# A nanobody against a PTS EIIB domain, round by round

Our target was a PTS EIIB type-2 domain-containing protein from Bacillota, possibly just one domain of it. The site comprised a glycine-rich loop, neighbouring helices with exposed hydrophobic side chains, and a charged edge.

Here is the target: MKRVIVACGTGMATSSMIAEKVRKVLDDNEVEYTLSQAQLSELDMYKEADLFVTAMRVEEDYGVPMVVGTPFLVGIGEAEAAEKIIDILKN

And here is the starting nanobody: EVQLVESGGGLVKPGGSLRLSCAASGFTSLPDNLFWFRQAPGKEREFVSAIIEGVLTDYADSVKGRFTISRDNAKNSLYLQMNSLRAEDTAVYYCVTVALLGGGEYTYWGQGTLVTVSS

The two are predicted to dock like this:
């Protein structure tokens, strides 16, 4: 069971868009997961997670792999972002 | 009808400055997620800068400290101030918005404005 956190600032609509795309990627690749949405300011509380997908680049190192999720918003680079997510979670 | 129209591109020498503008029409207000992308000859489109959730700014490493993204809600416009321009900044620059409309998300691209940085 992989624990995935999708994080944005305060905009629930933005994180929900990213989260929906990430759910599809994980489902299509048969990953068993939980997915929670959080604020970027809350990431310190989720250091046990397996992956952060963030709405922007974050330079702080939490000890959790991170993928920037904006390709899922703009529709460019989605396949590459999905590949990174799966590589992290299946390896 | 939603339209994004970029302007402000042109020919500039290395070290120079340009300010790109993007006028948005067909929206009551600018969407909260706004981007600049660019495409150099022979390359894929690449991320330049974003305003996320109306207020959070992000920049590609290659432009950090040289470019500044901003918005003017009263004019429904997005801007990119480009300083200390380099030859590798030569590209077509695109304004992009992601809007939540009627049961879905929609991504809109402008036509692009050409920036050429050359001696």
């Amino acid at each position: 069971m992989k624990r995935v956190i999708v994080a944005c600032g305060t905009g629930m609509a933005t994180s929900s868009m990213i989260a929906e795309k990430v759910r599809k990627v994980l489902d299509d690749n048969e990953v068993e997961y939980t997915l929670s949405q959080a604020q970027l300011s809350e990431l310190d509380m989720y250091k046990e997670a397996d992956l952060f997908v963030t709405a922007m680049r974050v330079e702080e190192d939490y000890g959790v792999p991170m993928v920037v999720g904006t390709p899922f918003l703009v529709g460019i680079g989605e396949a590459e972002a999905a590949e990174k997510i799966i590589d992290i979670l299946k390896n | 009808e939603v339209q994004l129209v970029e302007s402000g591109g042109g020919l500039v020498k290395p070290g120079g400055s340009l300010r790109l503008s993007c006028a948005a029409s067909g929206f009551t207000s600018l969407p909260d997620n706004l981007f600049w992308f660019r495409q150099a000859p022979g390359k894929e489109r690449e991320f330049v800068s974003a305003i996320i959730e109306g207020v959070l700014t992000d920049y590609a490493d290659s432009v950090k400290g040289r470019f500044t993204i901003s918005r003017d809600n009263a004019k429904n416009s997005l801007y990119l101030q480009m300083n200390s321009l380099r030859a590798e900044d030569t590209a077509v620059y695109y304004c992009v918005t992601v809007a939540l409309l009627g049961g879905g998300e929609y991504t809109y691209w402008g036509q692009g404005t050409l920036v050429t940085v050359s001696s």

Numbering runs sequentially along each chain, without an antibody scheme. Nothing was measured: the structures were predicted, and each shift in binding reflects how the model rated that variant's interface. Every round altered the best design so far, which I'll call the reference.

## The glycine-rich loop and the hydrophobic face

Round 1 made the change Glu53His in the binder's CDR2. The glutamate had nestled against target Cys8 and Thr14 and hydrogen-bonded to the backbone of Gly9, Thr10 and Gly11. Predicted affinity was far lower, and the reference stood. The model could not place this variant reliably, but histidine was plausibly a poor substitute for a carboxylate, which suits a cradle of backbone NH groups.

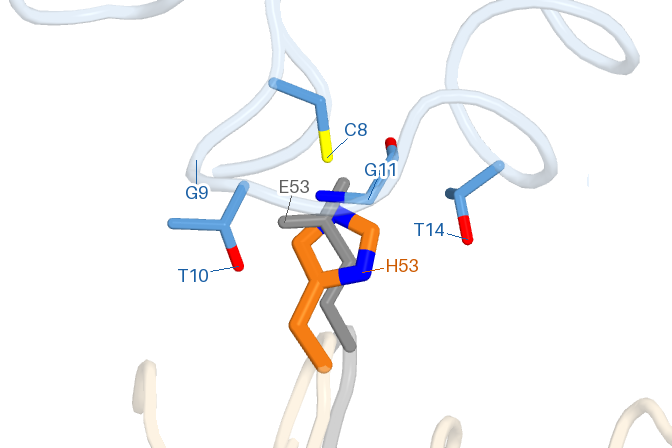
Glu53His beside target Cys8 to Gly11 and Thr14, with the old side chain gray, the new one orange and target residues blue. Only one of the repeated predictions is pictured each time, with dashes for its possible hydrogen bonds; only those that persist from model to model count as bonds in the text.

Round 2 tried Glu105Arg in CDR3, where the glutamate had touched target Met17 and formed a salt bridge with Lys21. The change was predicted to boost binding, and it entered the reference. Arginine kept the Met17 contact and hydrogen-bonded to the backbone of target Phe72, while other binder residues gained packing on Leu73 and Ile76. Those gains apparently outweighed placing a positive charge near Lys21.

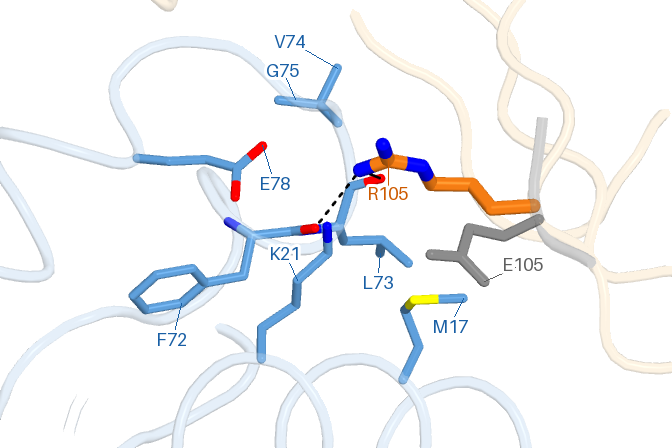
Glu105Arg with target Met17, Lys21, Phe72 and Leu73.

Round 3 combined Phe35Ile and Leu100His. The phenylalanine had rested on target Val74, and the leucine on Ala13, Thr14, Met17 and Leu73. This variant was less likely to bind, by the model, and was dropped. No dependable pose emerged, though either change could have weakened hydrophobic packing.

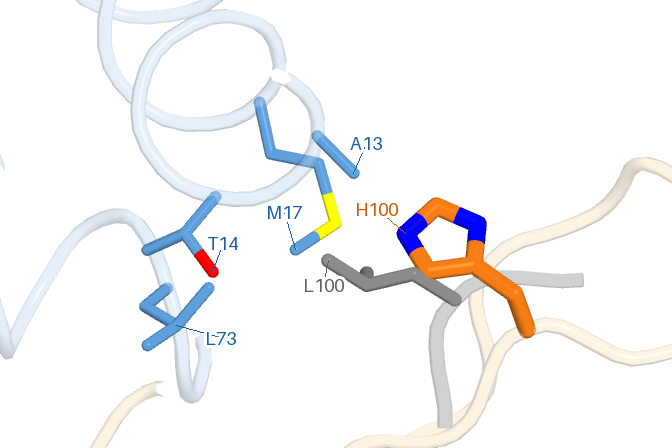
Leu100His with target Ala13, Thr14, Met17 and Leu73.

In round 4, Thr107Val replaced a CDR3 residue that had only grazed target Val74. Predicted affinity was higher, so the valine was carried forward. It lightly brushed Leu73 and Val74, while binder Arg105 gained packing on Leu73 and lost its bond to Phe72. Exchanging a hydroxyl for a methyl may have suited this nonpolar patch.

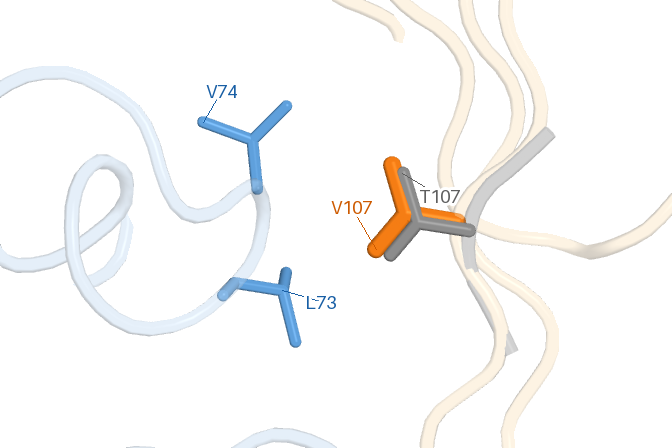
Thr107Val beside target Leu73 and Val74.

## CDR3 across Met17 and Leu73

Round 5 paired Arg105Gln with Val107Thr. The arginine had spanned target Met17 and Leu73, bonding to the latter's backbone, and the valine had skimmed Leu73 and Val74. Together they were predicted to diminish binding, and neither was kept. Glutamine reached only Met17, and threonine lay against Val74. Since this also undid round 4, we cannot single out the glutamine.

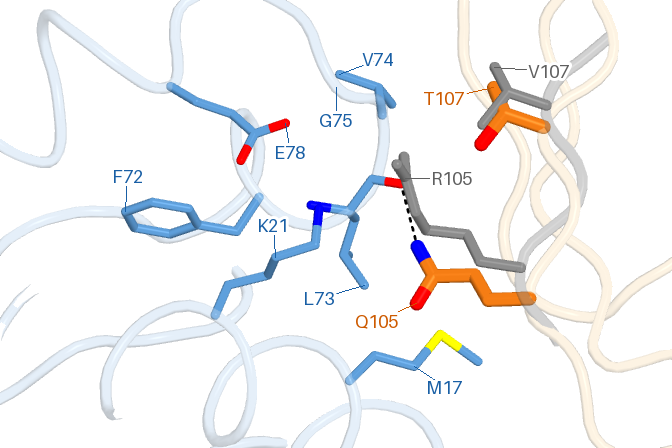
Arg105Gln and Val107Thr with target Met17, Leu73 and Val74.

Round 6 brought Phe35Tyr and Arg105Thr, replacing a ring on target Thr70 and Val74 and that same arginine on Met17 and Leu73. Predicted affinity fell, leaving the reference in place. Tyrosine preserved the ring's contacts, but threonine retained only Met17. The shorter reach was a likely cost, although the added hydroxyl on the ring may have contributed.

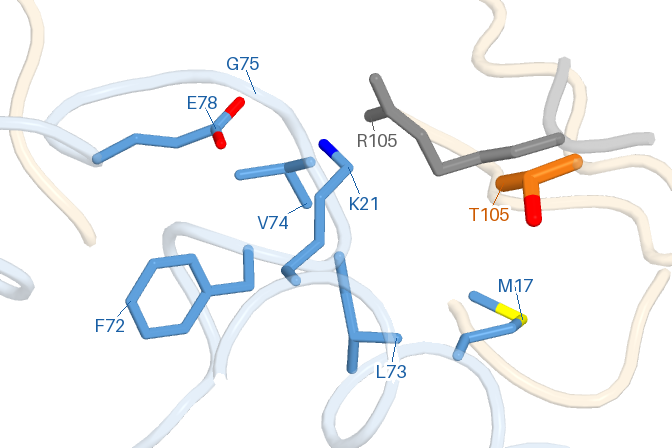
Arg105Thr near target Met17, Lys21 and Leu73.

Round 7 made Arg105Gly alone, removing the side chain that had bridged target Met17 and Leu73. The model judged binding less likely, and arginine stayed. Glycine scarcely met Met17, and nothing else shifted among the contacts, suggesting that arginine's reach and backbone hydrogen bond mattered.

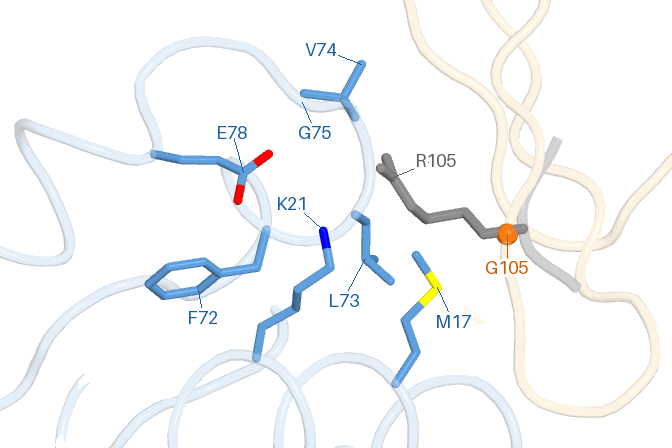
Arg105Gly near target Met17, Phe72 and Leu73.

## Around Gly9, Thr14 and Met17

Round 8 introduced Glu53Asp and Ala99Asp. The glutamate had bonded to the target backbone from Gly9 to Gly11, whereas the alanine had no lasting contact. Predicted affinity rose, and both changes joined the reference. Binder Asp53 hydrogen-bonded to Thr14 and the Gly9 backbone, and Asp99 stayed clear of the target. Meanwhile binder Arg105 regained its Phe72 bond and formed a salt bridge with target Glu78. The shorter acid may have let the nanobody settle differently, but an indirect effect of Asp99 was also possible.

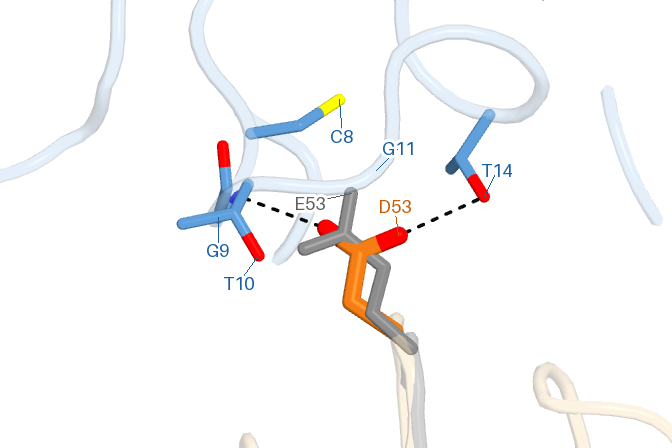
Glu53Asp with target Gly9, Thr10, Gly11 and Thr14.

Round 9 tested Gly104Lys, at a CDR3 position just within reach of target Met17. Predicted affinity was essentially unchanged, and the glycine was retained. Lysine made the same glancing contact, so it seemingly found nothing new to hold.

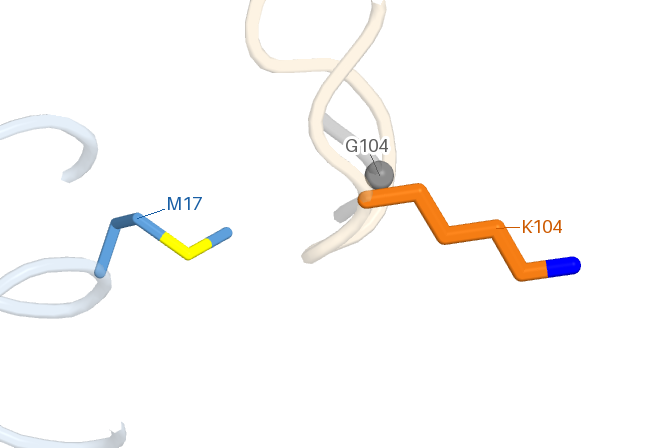
Gly104Lys beside target Met17.

Round 10 coupled Asp53Glu with Leu100Ala. The aspartate had bonded to target Gly9 and Thr14, and the leucine had covered Ala13, Thr14 and Met17. By the model, this variant was much less likely to bind, and it was discarded. Glutamate recovered its earlier loop bonds, alanine touched only Met17, and binder Arg105 lost its links to Phe72 and Glu78. Reduced hydrophobic cover probably hurt, perhaps along with the longer acid.

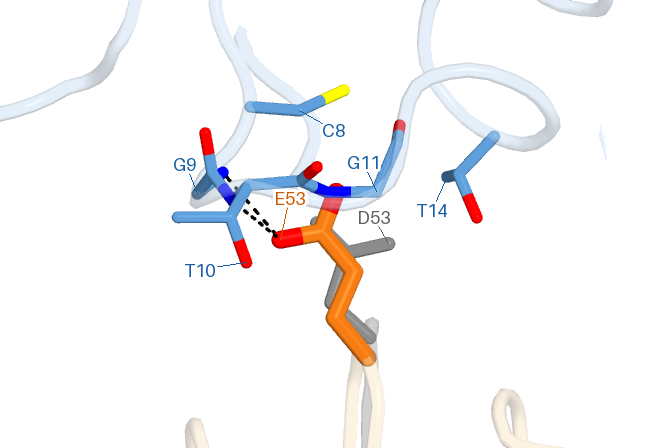
Asp53Glu with target Cys8 to Gly11 and Thr14.

In round 11, Asp53Phe and Gly104Trp replaced the acid bonded to target Gly9 and Thr14 and the glycine grazing Met17. They were predicted to diminish binding sharply, and the reference held. Phenylalanine pressed against the loop and target Ala55 without hydrogen bonds, while tryptophan found no stable partner and its CDR3 neighbours lost packing. Bulk may have been a poor trade for polar bonds, though either ring could have been responsible.

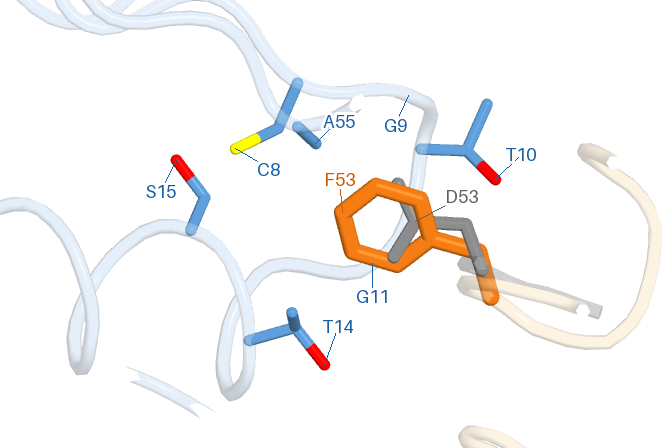
Asp53Phe with target Cys8, Gly9, Gly11, Thr14 and Ala55.

## CDR1 and CDR2, from the loop to Met56 and Thr70

Round 12 made Ile52Leu and Leu56Phe. The isoleucine had leaned on target Thr70, and the leucine on Leu40 and Met56. Predicted affinity dropped steeply, so both were set aside. Binder Leu52 turned to Met56, Phe56 met Gly9 and Met56, and binder Asp58 lost its own Met56 contact. Crowding around that methionine is one possible explanation.

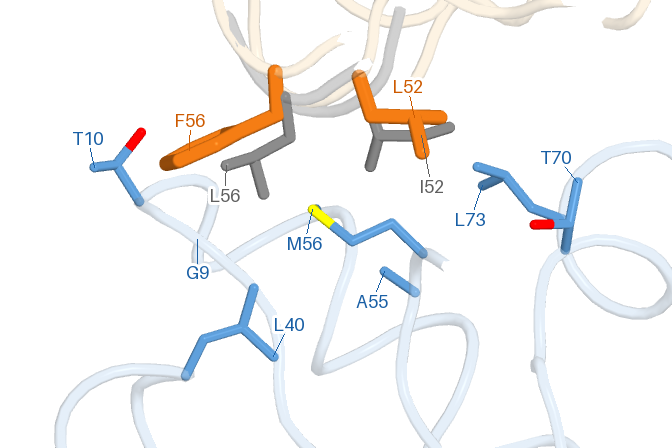
Leu56Phe and Ile52Leu with target Gly9, Leu40, Met56 and Thr70.

Round 13 joined Asp53Gln to Asp58Trp. Binder Asp53 had bonded to target Gly9 and Thr14, while Asp58 had touched Met56 and bonded to the Arg57 backbone. Binding became far less likely in the model, and neither change survived. Glutamine still bonded to the backbone of Gly9 and Gly11. Tryptophan spread over target Met56, Arg57, Val68 and Thr70 but gave up the hydrogen bond. The extra packing apparently did not make up for losing the acids.

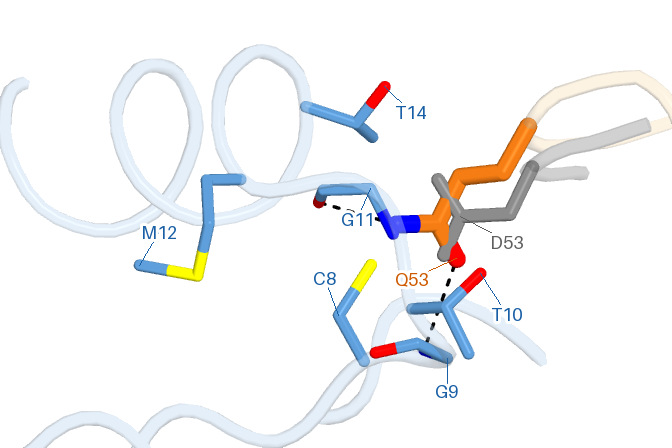
Asp53Gln with target Cys8, Gly9, Gly11 and Thr14.

Round 14 tried Phe35Thr and Ile52Asp. Both old side chains had lain against target Thr70, and the phenylalanine against Val74 too. Predicted affinity was much lower, and the reference remained. The model offered no trustworthy arrangement, so I can only infer that polar groups fitted this largely nonpolar surface poorly.

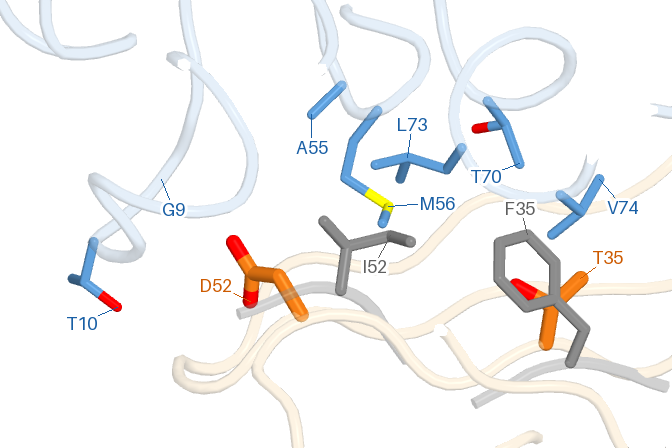
Ile52Asp and Phe35Thr with target Met56, Thr70 and Val74.

Round 15 was Asp53Asn alone, exchanging the acid bonded to target Gly9 and Thr14 for a neutral amide of similar size. It was predicted to diminish binding, so aspartate stayed. Asparagine touched Gly11 and kept the Thr14 bond, but lost the one to Gly9. This was the cleanest suggestion that the loop preferred a carboxylate, whose oxygens can both accept hydrogen bonds.

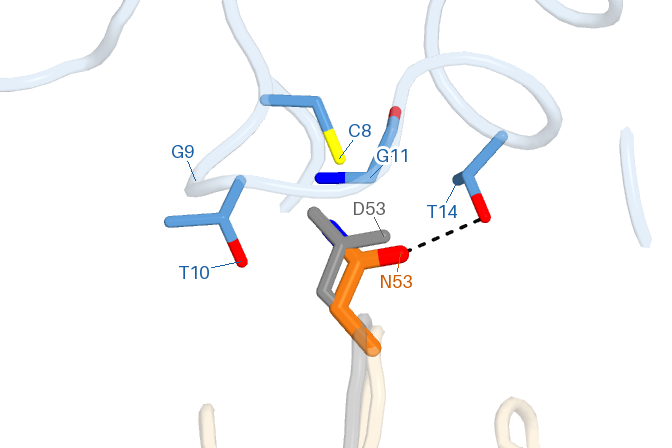
Asp53Asn with target Gly9, Gly11 and Thr14.

Round 16 brought Asn33Leu and Leu101Arg. The asparagine had hydrogen-bonded to target Thr14, and the leucine had made no persistent contact. The model rated this variant more likely to bind, and it became the reference. Binder Leu33 rested on target Leu73, Asp53 gained contact with Gly11, and Arg101 found no steady partner. Hydrophobic packing at position 33 offers a plausible reason, but the changes were never tested separately.

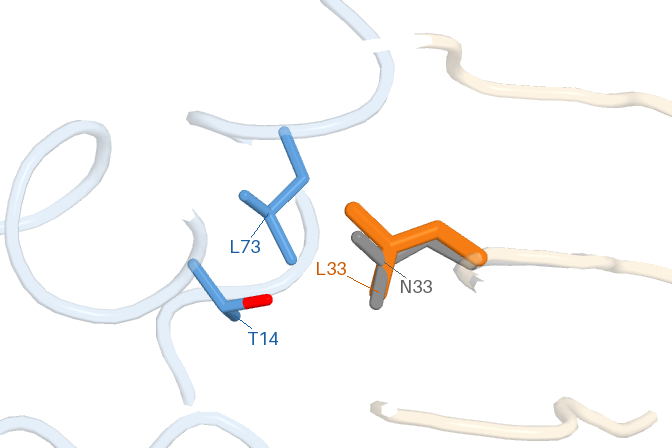
Asn33Leu with target Thr14 and Leu73.

## The Arg57 edge and the Leu73–Val74 patch

Round 17 tested Tyr59Arg, where the tyrosine had only brushed target Arg57. Predicted affinity held about level, and the reference was kept. The new arginine made no sustained contact, consistent with a peripheral position.

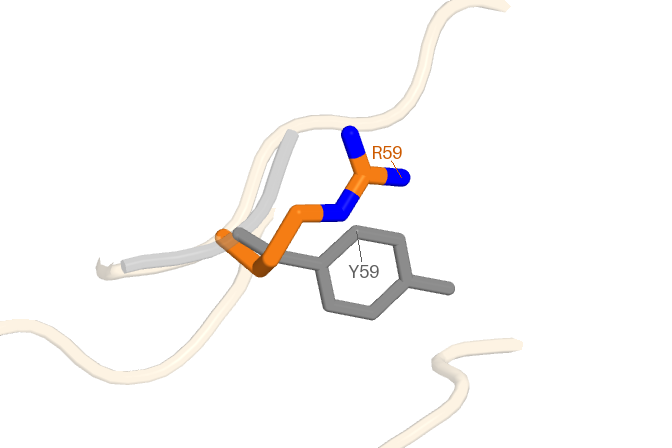
Tyr59Arg, with no target residue close enough to be drawn.

Round 18 combined Tyr59Asp and Val98Tyr. The tyrosine had skirted target Arg57, while the valine had sat against Leu73 and Val74. The pair was predicted to diminish binding greatly and was not adopted. No reliable complex emerged. Since position 59 had tolerated arginine, I suspect that tyrosine was too large at 98, although aspartate at 59 cannot be cleared.

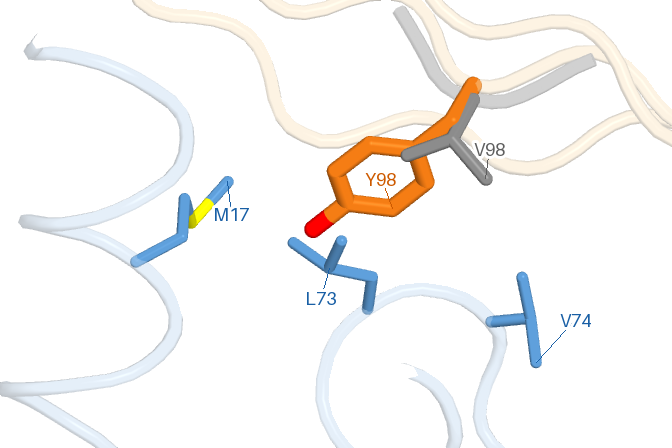
Val98Tyr with target Met17, Leu73 and Val74.

## The whole interface

The best design overall came from round 16 and carried Asn33Leu, Glu53Asp, Ala99Asp, Leu101Arg, Glu105Arg and Thr107Val. Its predicted affinity was far higher than the start's, and its interface was modelled with confidence.

Here is its sequence: EVQLVESGGGLVKPGGSLRLSCAASGFTSLPDLLFWFRQAPGKEREFVSAIIDGVLTDYADSVKGRFTISRDNAKNSLYLQMNSLRAEDTAVYYCVTVDLRGGGRYVYWGQGTLVTVSS

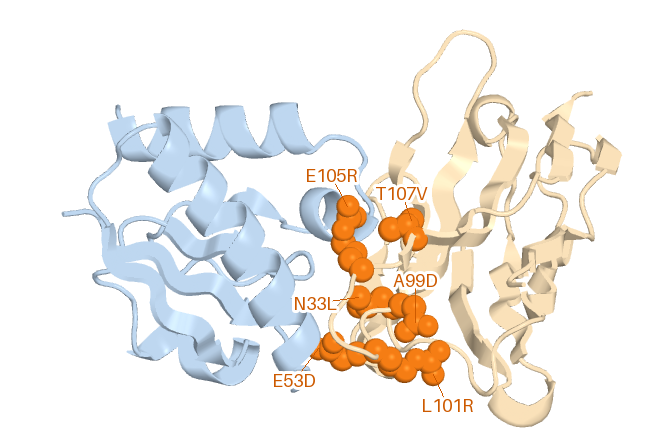
The final complex, with the target pale blue, the binder pale orange and side chains that differ from the start as orange spheres.

So what did this target want from a binder? At its glycine-rich loop, the predictions favored an acid at binder position 53, with aspartate in the best design bonding to target Gly9, Gly11 and Thr14. At binder position 105 they favored arginine, long enough to cross target Met17 and reach the backbone around Leu73, despite nearby Lys21.

They also favored hydrophobic cover, with binder Leu33, Phe35 and Val98 over target Thr70, Leu73 and Val74, binder Val107 at the fringe, Leu100 on target Ala13 and Met17, and Leu56 on target Met56. Binder Asp58 held the Arg57 backbone. Much of that evidence came from paired changes. In the framework, Phe37, Arg45 and Trp109 packed around target Val74 and Ile76, and Asp61 and Lys64 formed salt bridges with target Arg57 and Glu59, but none was varied.

The predictions argued against removing the acid at 53 or shortening 105 and, less directly, against small or polar replacements in the hydrophobic cover and added aromatic bulk at 56, 58 or 98.